# A helical minibinder against a Roseibium Tat pathway signal sequence domain protein

The starting design is a 90-residue helical minibinder that sits across the strands and adjoining loops of its target, a Tat pathway signal sequence domain protein from Roseibium.

Target: MFLLLMSCLTAEAQDGRPADRFDLQLNRLSPSGQGCLMTFVVRNGLPARLEKSAFEMVIFNGEGLVERMTVFDFGALPAGKTVVRQFEMQNMACEGIGRILVNGAKACTGEGIAPDTCIDALTAESRAEVPFGS

Starting design: MRRRRRRRLRKKYRRRFLRLLREFERVQRAGGDLDYLWELFDQMQDALRQLLKLLPRRANSAPVRAFRQGGHTASRREMKKFLEYTDRVN

Structure prediction before any mutation:
């Protein structure tokens, strides 16, 4: 009687981006004293507010060696919103960063949000000279 | 706290850090698992935080201040520099 159209239609948000994604863009690296200021543009495309969002980051140097392993805490993110978050990398010049890898989620909480949702929905990209991905 | 006990504990945490660093570098050279490297990195930072608690207050060189400021975000290089200068305090 009832045939469900379970076809794989891509759902899209009002801004033209795919729905149900967590978009994380490395936007800029800026010298800051002896360190590097990292600017991220973050979009919570999930259908609910995130109360906590944090990711395990691996920072590789120019030789491809792991130099730093730390958590970047993006905090609470309203549903559908794009925000800017910045992190200071102490005592590491921007030129010393070879690439950045998302290793996993440290925190991912919200109403109706499973712990794996943030990492499963993650789209990572870079507009800086440093590769950024998962 | 007695000076002998503090010195023994500093040696304990220094040895722990060096063992962890050696394993970290071995695993990294082998192209090993990042989750395991993460665990080792956390333990390395913890060993140095314990060592930091056992330093005299006058031990305030630039590497010590940098490690204290970085806390659980300290880099591999900062941790190695911190350890190097703690030998000079003993």
């Amino acid at each position: 009687m009832f045939l469900l159209l379970m076809s794989c239609l891509t759902a899209e948000a009002q801004d033209g981006r795919p729905a149900d994604r967590f978009d994380l863009q490395l936007n800029r690296l800026s010298p800051s004293g002896q360190g590097c200021l990292m600017t991220f543009v973050v979009r919570n495309g999930l259908p609910a507010r995130l109360e906590k969002s944090a990711f395990e980051m691996v920072i590789f140097n120019g030789e491809g060696l792991v130099e730093r392993m730390t958590v970047f805490d993006f905090g609470a993110l309203p549903a559908g919103k794009t925000v800017v978050r910045q992190f200071e990398m102490q005592n590491m010049a921007c030129e010393g960063i070879g690439r950045i890898l998302v290793n996993g989620a440290k925190a991912c909480t919200g109403e109706g949000i499973a712990p794996d949702t943030c990492i499963d929905a993650l789209t990572a990209e870079s507009r800086a000279e440093v590769p950024f991905g998962s | 706290m007695r000076r002998r006990r503090r010195r023994r504990l500093r040696k304990k945490y220094r040895r722990r850090f060096l063992r962890l660093l050696r394993e970290f570098e071995r695993v990294q050279r082998a192209g090993g698992d990042l989750d395991y490297l993460w665990e080792l990195f956390d333990q390395m930072q913890d060993a140095l935080r314990q060592l930091l608690k056992l330093l005299p207050r006058r031990a305030n060189s630039a590497p010590v201040r940098a490690f204290r400021q970085g806390g659980h975000t300290a880099s591999r290089r900062e941790m190695k520099k911190f350890l190097e200068y703690t030998d000079r305090v003993n």

All structures, and every gain, loss or lack of change, are computed estimates rather than measurements.

Binder F24 in helix 1 and L37, W38 and F41 in helix 2 gather around target M69. A binder loop and the start of helix 4 run beside target E67 and R68, forming backbone hydrogen bonds and salt bridges. Each mutant is made from and compared with the baseline, the best design so far. Residues belong to the binder unless marked as the target's.

## The cluster around target M69

F41I/R76Y scores far below the baseline. I41 keeps the contact with target M69 but not with target R68. Y76 only grazes target V66 and E67, giving up the arginine's hydrogen bonds and salt bridge, and neighboring R77 loses its backbone bond to target E67.

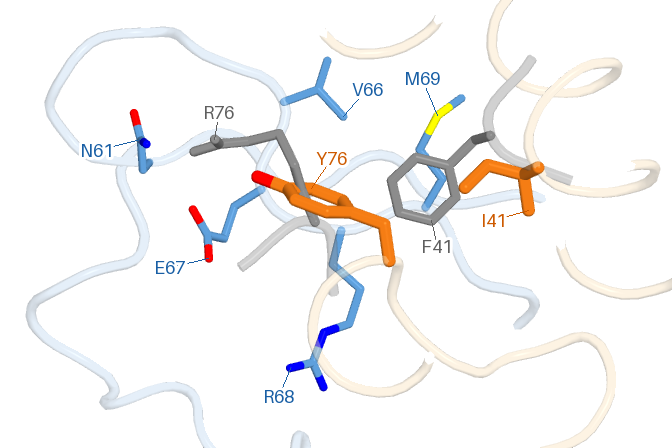
R76Y and F41I beside target V66, E67, R68 and M69, with old side chains gray, new ones orange and target residues blue. Dashes in these pictures mark polar contacts in a single prediction; the discussion ignores those that don't recur across predictions.

F24Y/F41W/E78R is expected to be a much weaker binder. No reliable pose emerges, so any explanation is tentative. Larger rings may crowd target M69, and R78 puts a positive charge where glutamate pairs with target R68.

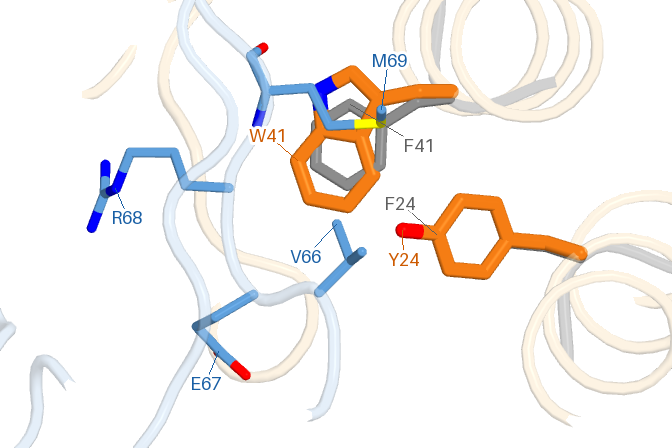
F41W and F24Y, laid onto the baseline pose, near target V66, E67, R68 and M69.

L34F/W38I/F41N is computed to be strongly unfavorable. The mutant cannot be placed with confidence, but it removes the rings of W38 and F41, which in the baseline cover target strand residues including V58 and M69.

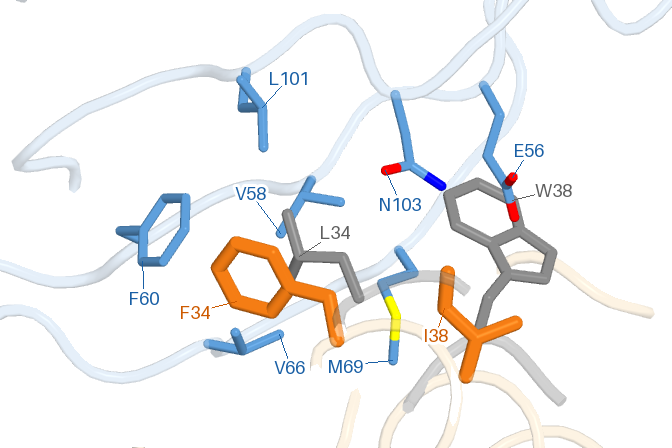
W38I and L34F near target E56, V58, F60, M69 and L101.

F24Y/D35E/L37A is expected to reduce affinity sharply, again with an uncertain binding geometry. The added hydroxyl and the short alanine may suit the nonpolar surface at target M69 poorly, while E35 lengthens a side chain that hydrogen-bonds to target N103.

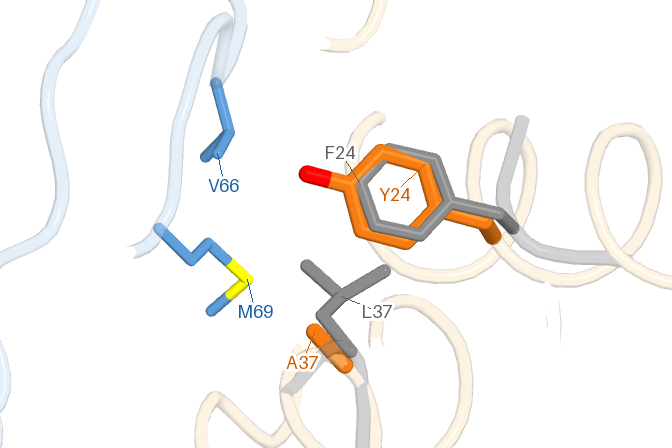
F24Y and L37A beside target V66 and M69.

With Q28M/L37V, the modelled interaction gets much weaker. Methionine still touches target V66, but it lacks the amide that bonds to that residue's backbone, and it leaves target L65. V37 stays against target M69, while F24 loses its contact there.

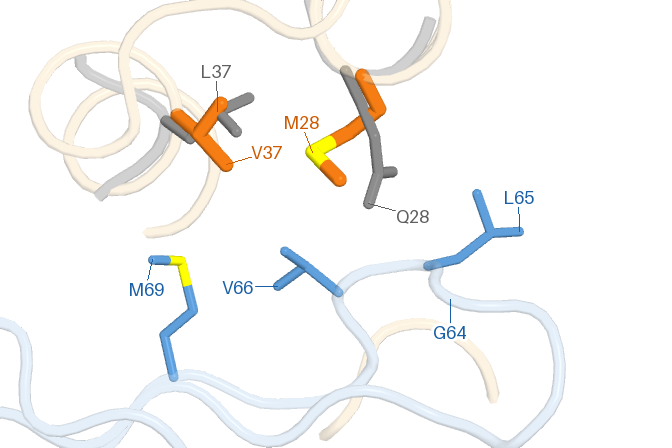
Q28M and L37V near target L65, V66 and M69.

W38I/F41L/R76V also scores far lower. Of the tryptophan's broad footprint, I38 retains only target V58 and M69, and L41 withdraws from target R68 and M69. V76 preserves the backbone pairing with target E67 but cannot form the salt bridge. Together, the smaller side chains probably leave the interface underfilled.

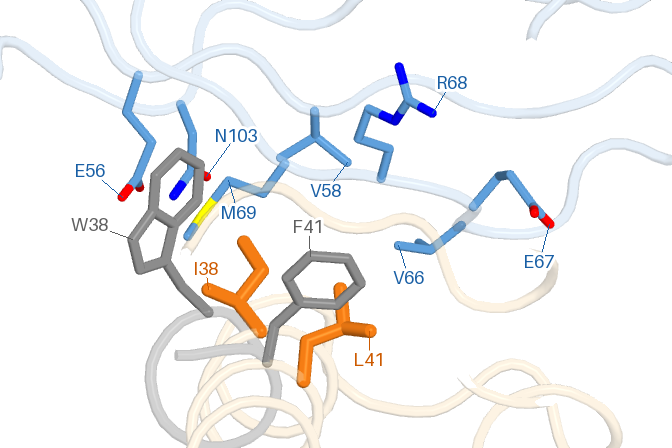
W38I and F41L near target E56, V58, V66, R68 and M69.

## The polar rim and the edges of the cluster

A74E/R76T is computed to be highly unfavorable. E74 gains a salt bridge to target R68 and hydrogen bonds to target T70 and the backbone of target M69. However, T76 holds no lasting contact, and F24 and Q28 stop packing against target V66. These losses appear to outweigh the new polar bonds.

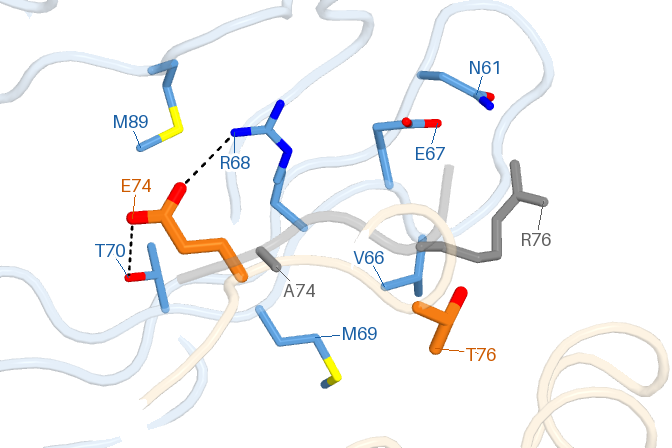
A74E and R76T along target V66, E67, R68, M69 and T70.

D35E/E78A is expected to reduce affinity. E35 loses the hydrogen bond to target N103 yet remains near the like charge of target E56. A78 gives up both the salt bridge to target R68 and the hydrogen bond to target N91.

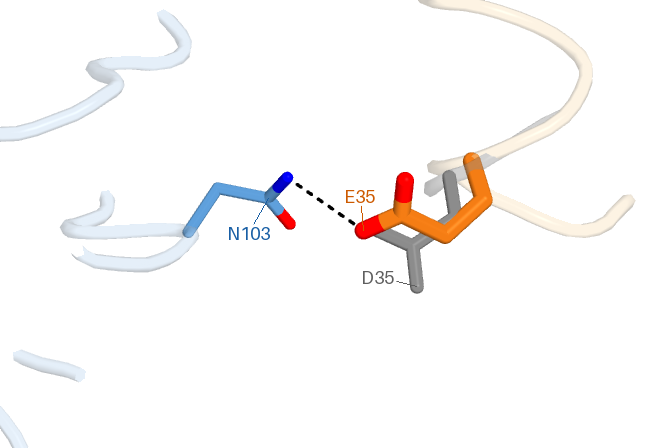
D35E beside target N103.

The modelled interaction weakens greatly with L34F/F41L/R77E. F34 fills out a marginal contact, lying against target V58, F60, M69 and L101, but W38 loses target M57 and V58, which suggests that the rings compete for space. L41 no longer reaches target R68, and E77 brings a negative charge close to target E67.

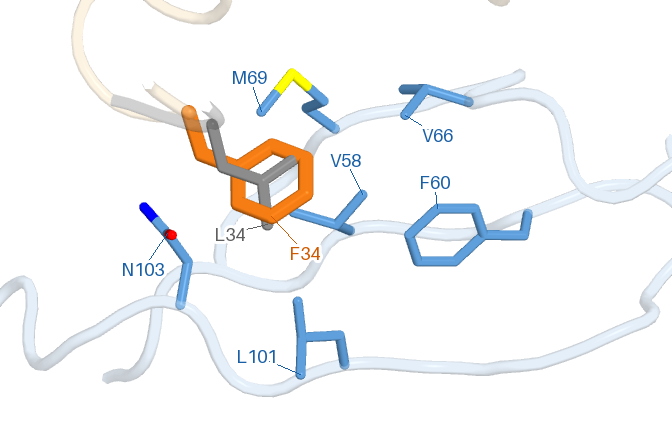
L34F among target V58, F60, M69 and L101.

D35L/A74F scores far below the baseline. Leucine removes the like charge near target E56, but also the hydrogen bond to target N103. F74, like alanine, only brushes target R68, so neither hydrophobic side chain finds substantial packing on the target.

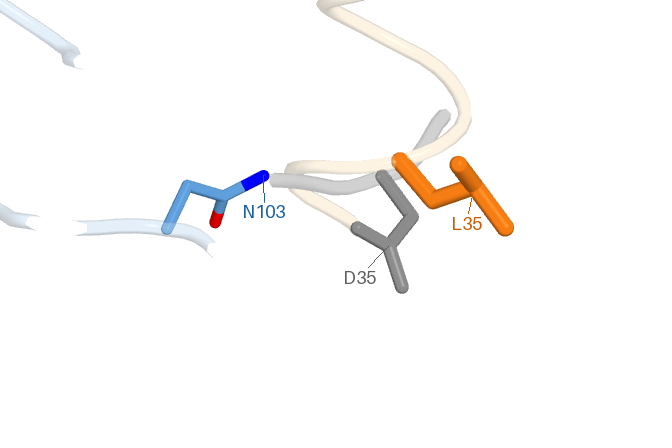
D35L beside target N103.

L34Q/F41L/R77Q is expected to bind much more weakly. Without a dependable pose, its contacts cannot explain why, although the edits remove a ring from target M69 and put a polar amide near the hydrophobic target V58 and L101.

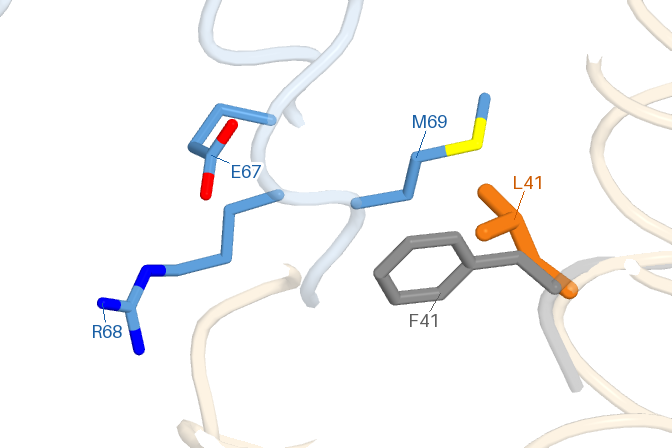
F41L, laid onto the baseline pose, near target E67, R68 and M69.

F24Y/W38Y is computed to be very unfavorable, and its placement is likewise unresolved. Both positions stay aromatic, so ring shape or the cost of burying a hydroxyl near target M69 may matter.

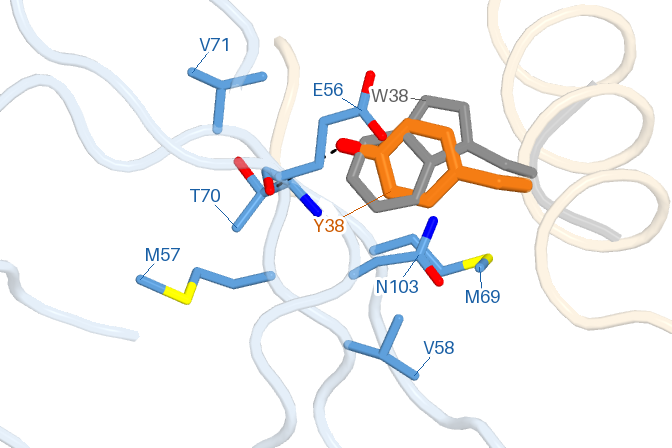
W38Y near target E56, M57, V58, M69 and T70.

For L34S/A66G, a large drop in affinity is expected. S34 gains a hydrogen bond to target N103, but L37 loses target M69, and position 66 still only skims target N91. These modest changes hardly explain the size of the drop; serine and glycine may also destabilize their helices.

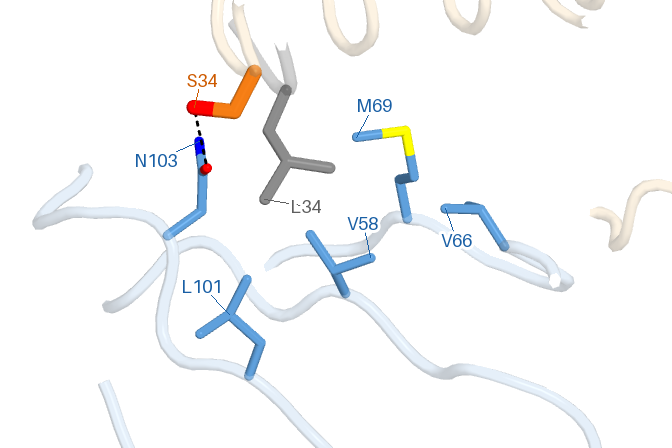
L34S near target V58, M69, L101 and N103.

Q69L/E78K scores below the baseline. The binder adopts a different pose, in which L69 rests on target P78. K78 makes none of the glutamate's bonds to target R68 and N91, consistent with a positive charge being poorly suited beside an arginine.

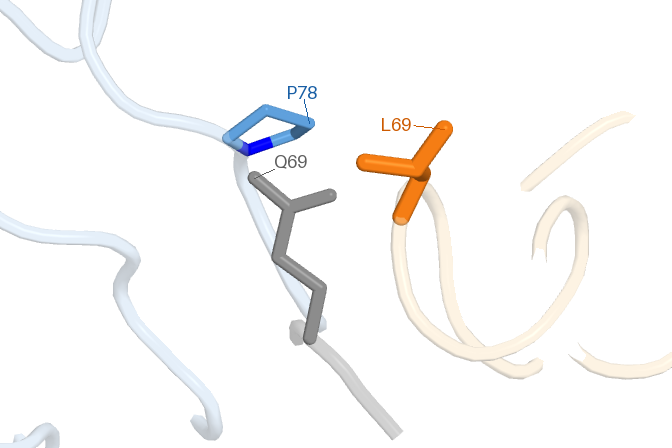
Q69L near target P78, with the baseline binder laid onto the mutant's pose.

## Along target V66 to T70

L37M/R76Y is expected to enhance affinity, and the mutant becomes the baseline. The longer, flexible M37 reaches target V66 as well as target M69. Y76 gives up the salt bridge and the bond to target V66, but keeps its packing and backbone pairing with target E67. The same tyrosine loses that pairing in F41I/R76Y, so its fit seems to depend on the accompanying edit.

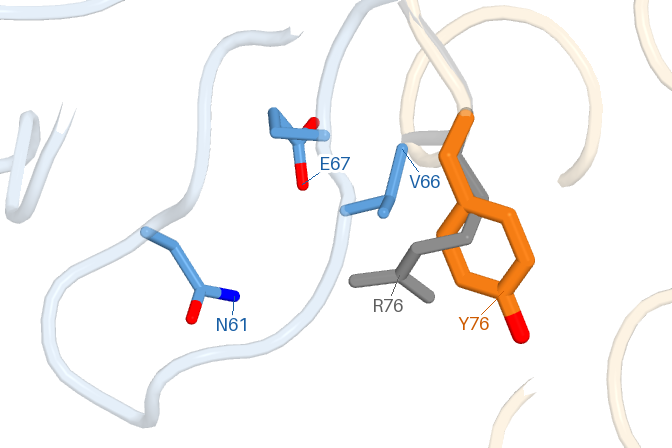
R76Y beside target N61, V66 and E67.

F41Y/Y76K leaves the modelled interaction about unchanged and is not carried forward. Y41 covers target R68 and M69 as phenylalanine does. K76 keeps the pairing with target E67 and restores a hydrogen bond to the backbone of target V66, while R77 loses its packing against target E67.

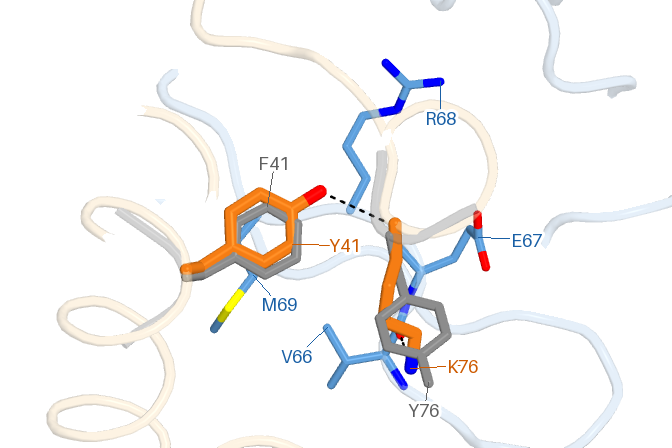
F41Y and Y76K along target V66, E67, R68 and M69.

L51I/T73N/K80M scores above the baseline, and all three edits are kept alongside L37M/R76Y. N73 retains the backbone bond to target R68 and adds a hydrogen bond to target T70, a natural partner for an amide. Positions 51 and 80 have no persistent target contact before or after, but they could act through the binder's fold, so the gain cannot be assigned to N73 alone.

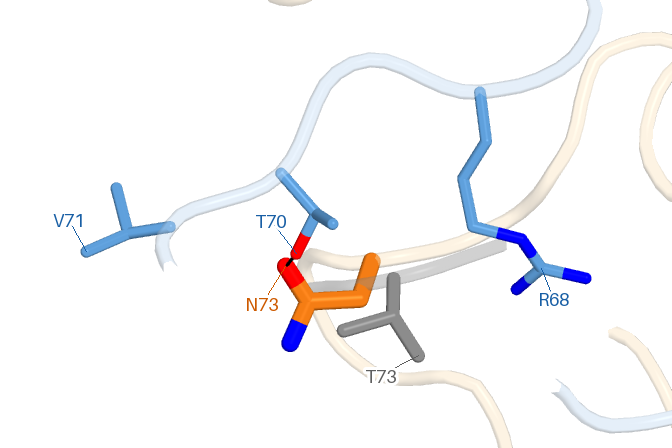
T73N beside target R68, T70 and V71.

With F24Y/N73L/R77L, the modelled interaction gets far weaker, and no trustworthy pose is found. Leucine cannot supply the side-chain hydrogen bond to target T70. Every mutant containing F24Y has an uncertain pose, which suggests that a hydroxyl fits badly near target V66 and M69, although that edit never appears alone.

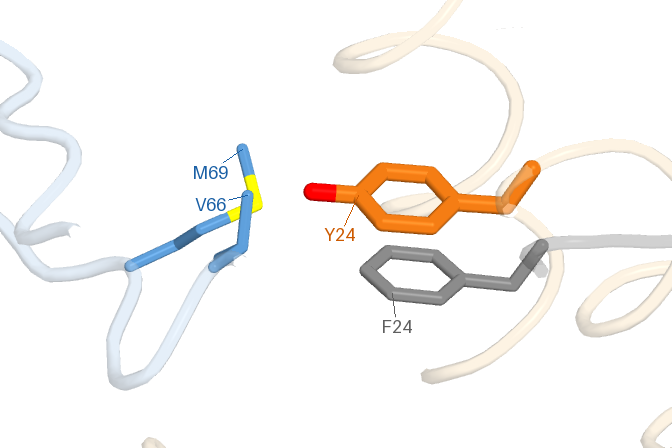
F24Y beside target V66 and M69.

W38F/E78V is expected to be a weaker binder. F38 keeps the tryptophan's partners and adds target N103, though with a smaller ring. V78 cannot hydrogen-bond to target N91, and R77 loses its bond to that residue while Q69 gains one. This mixed picture does not single out either edit.

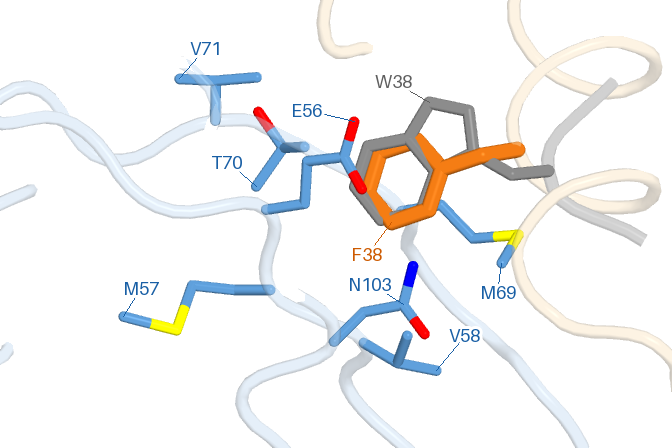
W38F near target E56, M57, V58, M69, T70 and N103.

## The interface as a whole

The best design overall carries L37M/L51I/T73N/R76Y/K80M. It scores above the starting design, and its interface is predicted with confidence.

Final design: MRRRRRRRLRKKYRRRFLRLLREFERVQRAGGDLDYMWELFDQMQDALRQILKLLPRRANSAPVRAFRQGGHNASYREMMKFLEYTDRVN

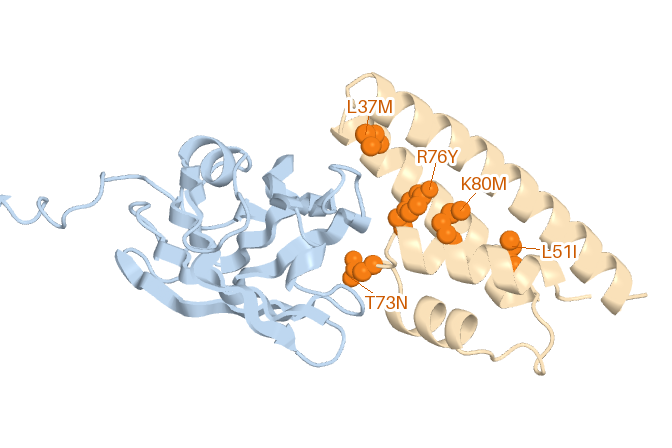
The final complex, with the target pale blue, the binder pale orange and side chains that differ from the start as orange spheres.

The predictions favor a well-filled hydrophobic cluster over target V58, V66 and M69: phenylalanine at binder position 24, methionine at 37, tryptophan at 38, and phenylalanine or possibly tyrosine at 41. Beside it, the backbone at positions 73, 76 and 77 bonds to target E67 and R68. Tyrosine, arginine or lysine at 76 can each support this arrangement, so a salt bridge there appears dispensable.

At the rim, the predictions favor hydrogen-bonding side chains: Q28 for the backbone of target V66, D35 for target N103, N73 for target T70 and E78 for target N91. They disfavor mutants with tyrosine at 24, smaller side chains at 37, 38 or 41, or replacements for L34, R77 or these rim residues. Because every mutant combines edits, these preferences are inferences, but new contacts at the edge repeatedly fail to compensate when packing in the central cluster is lost.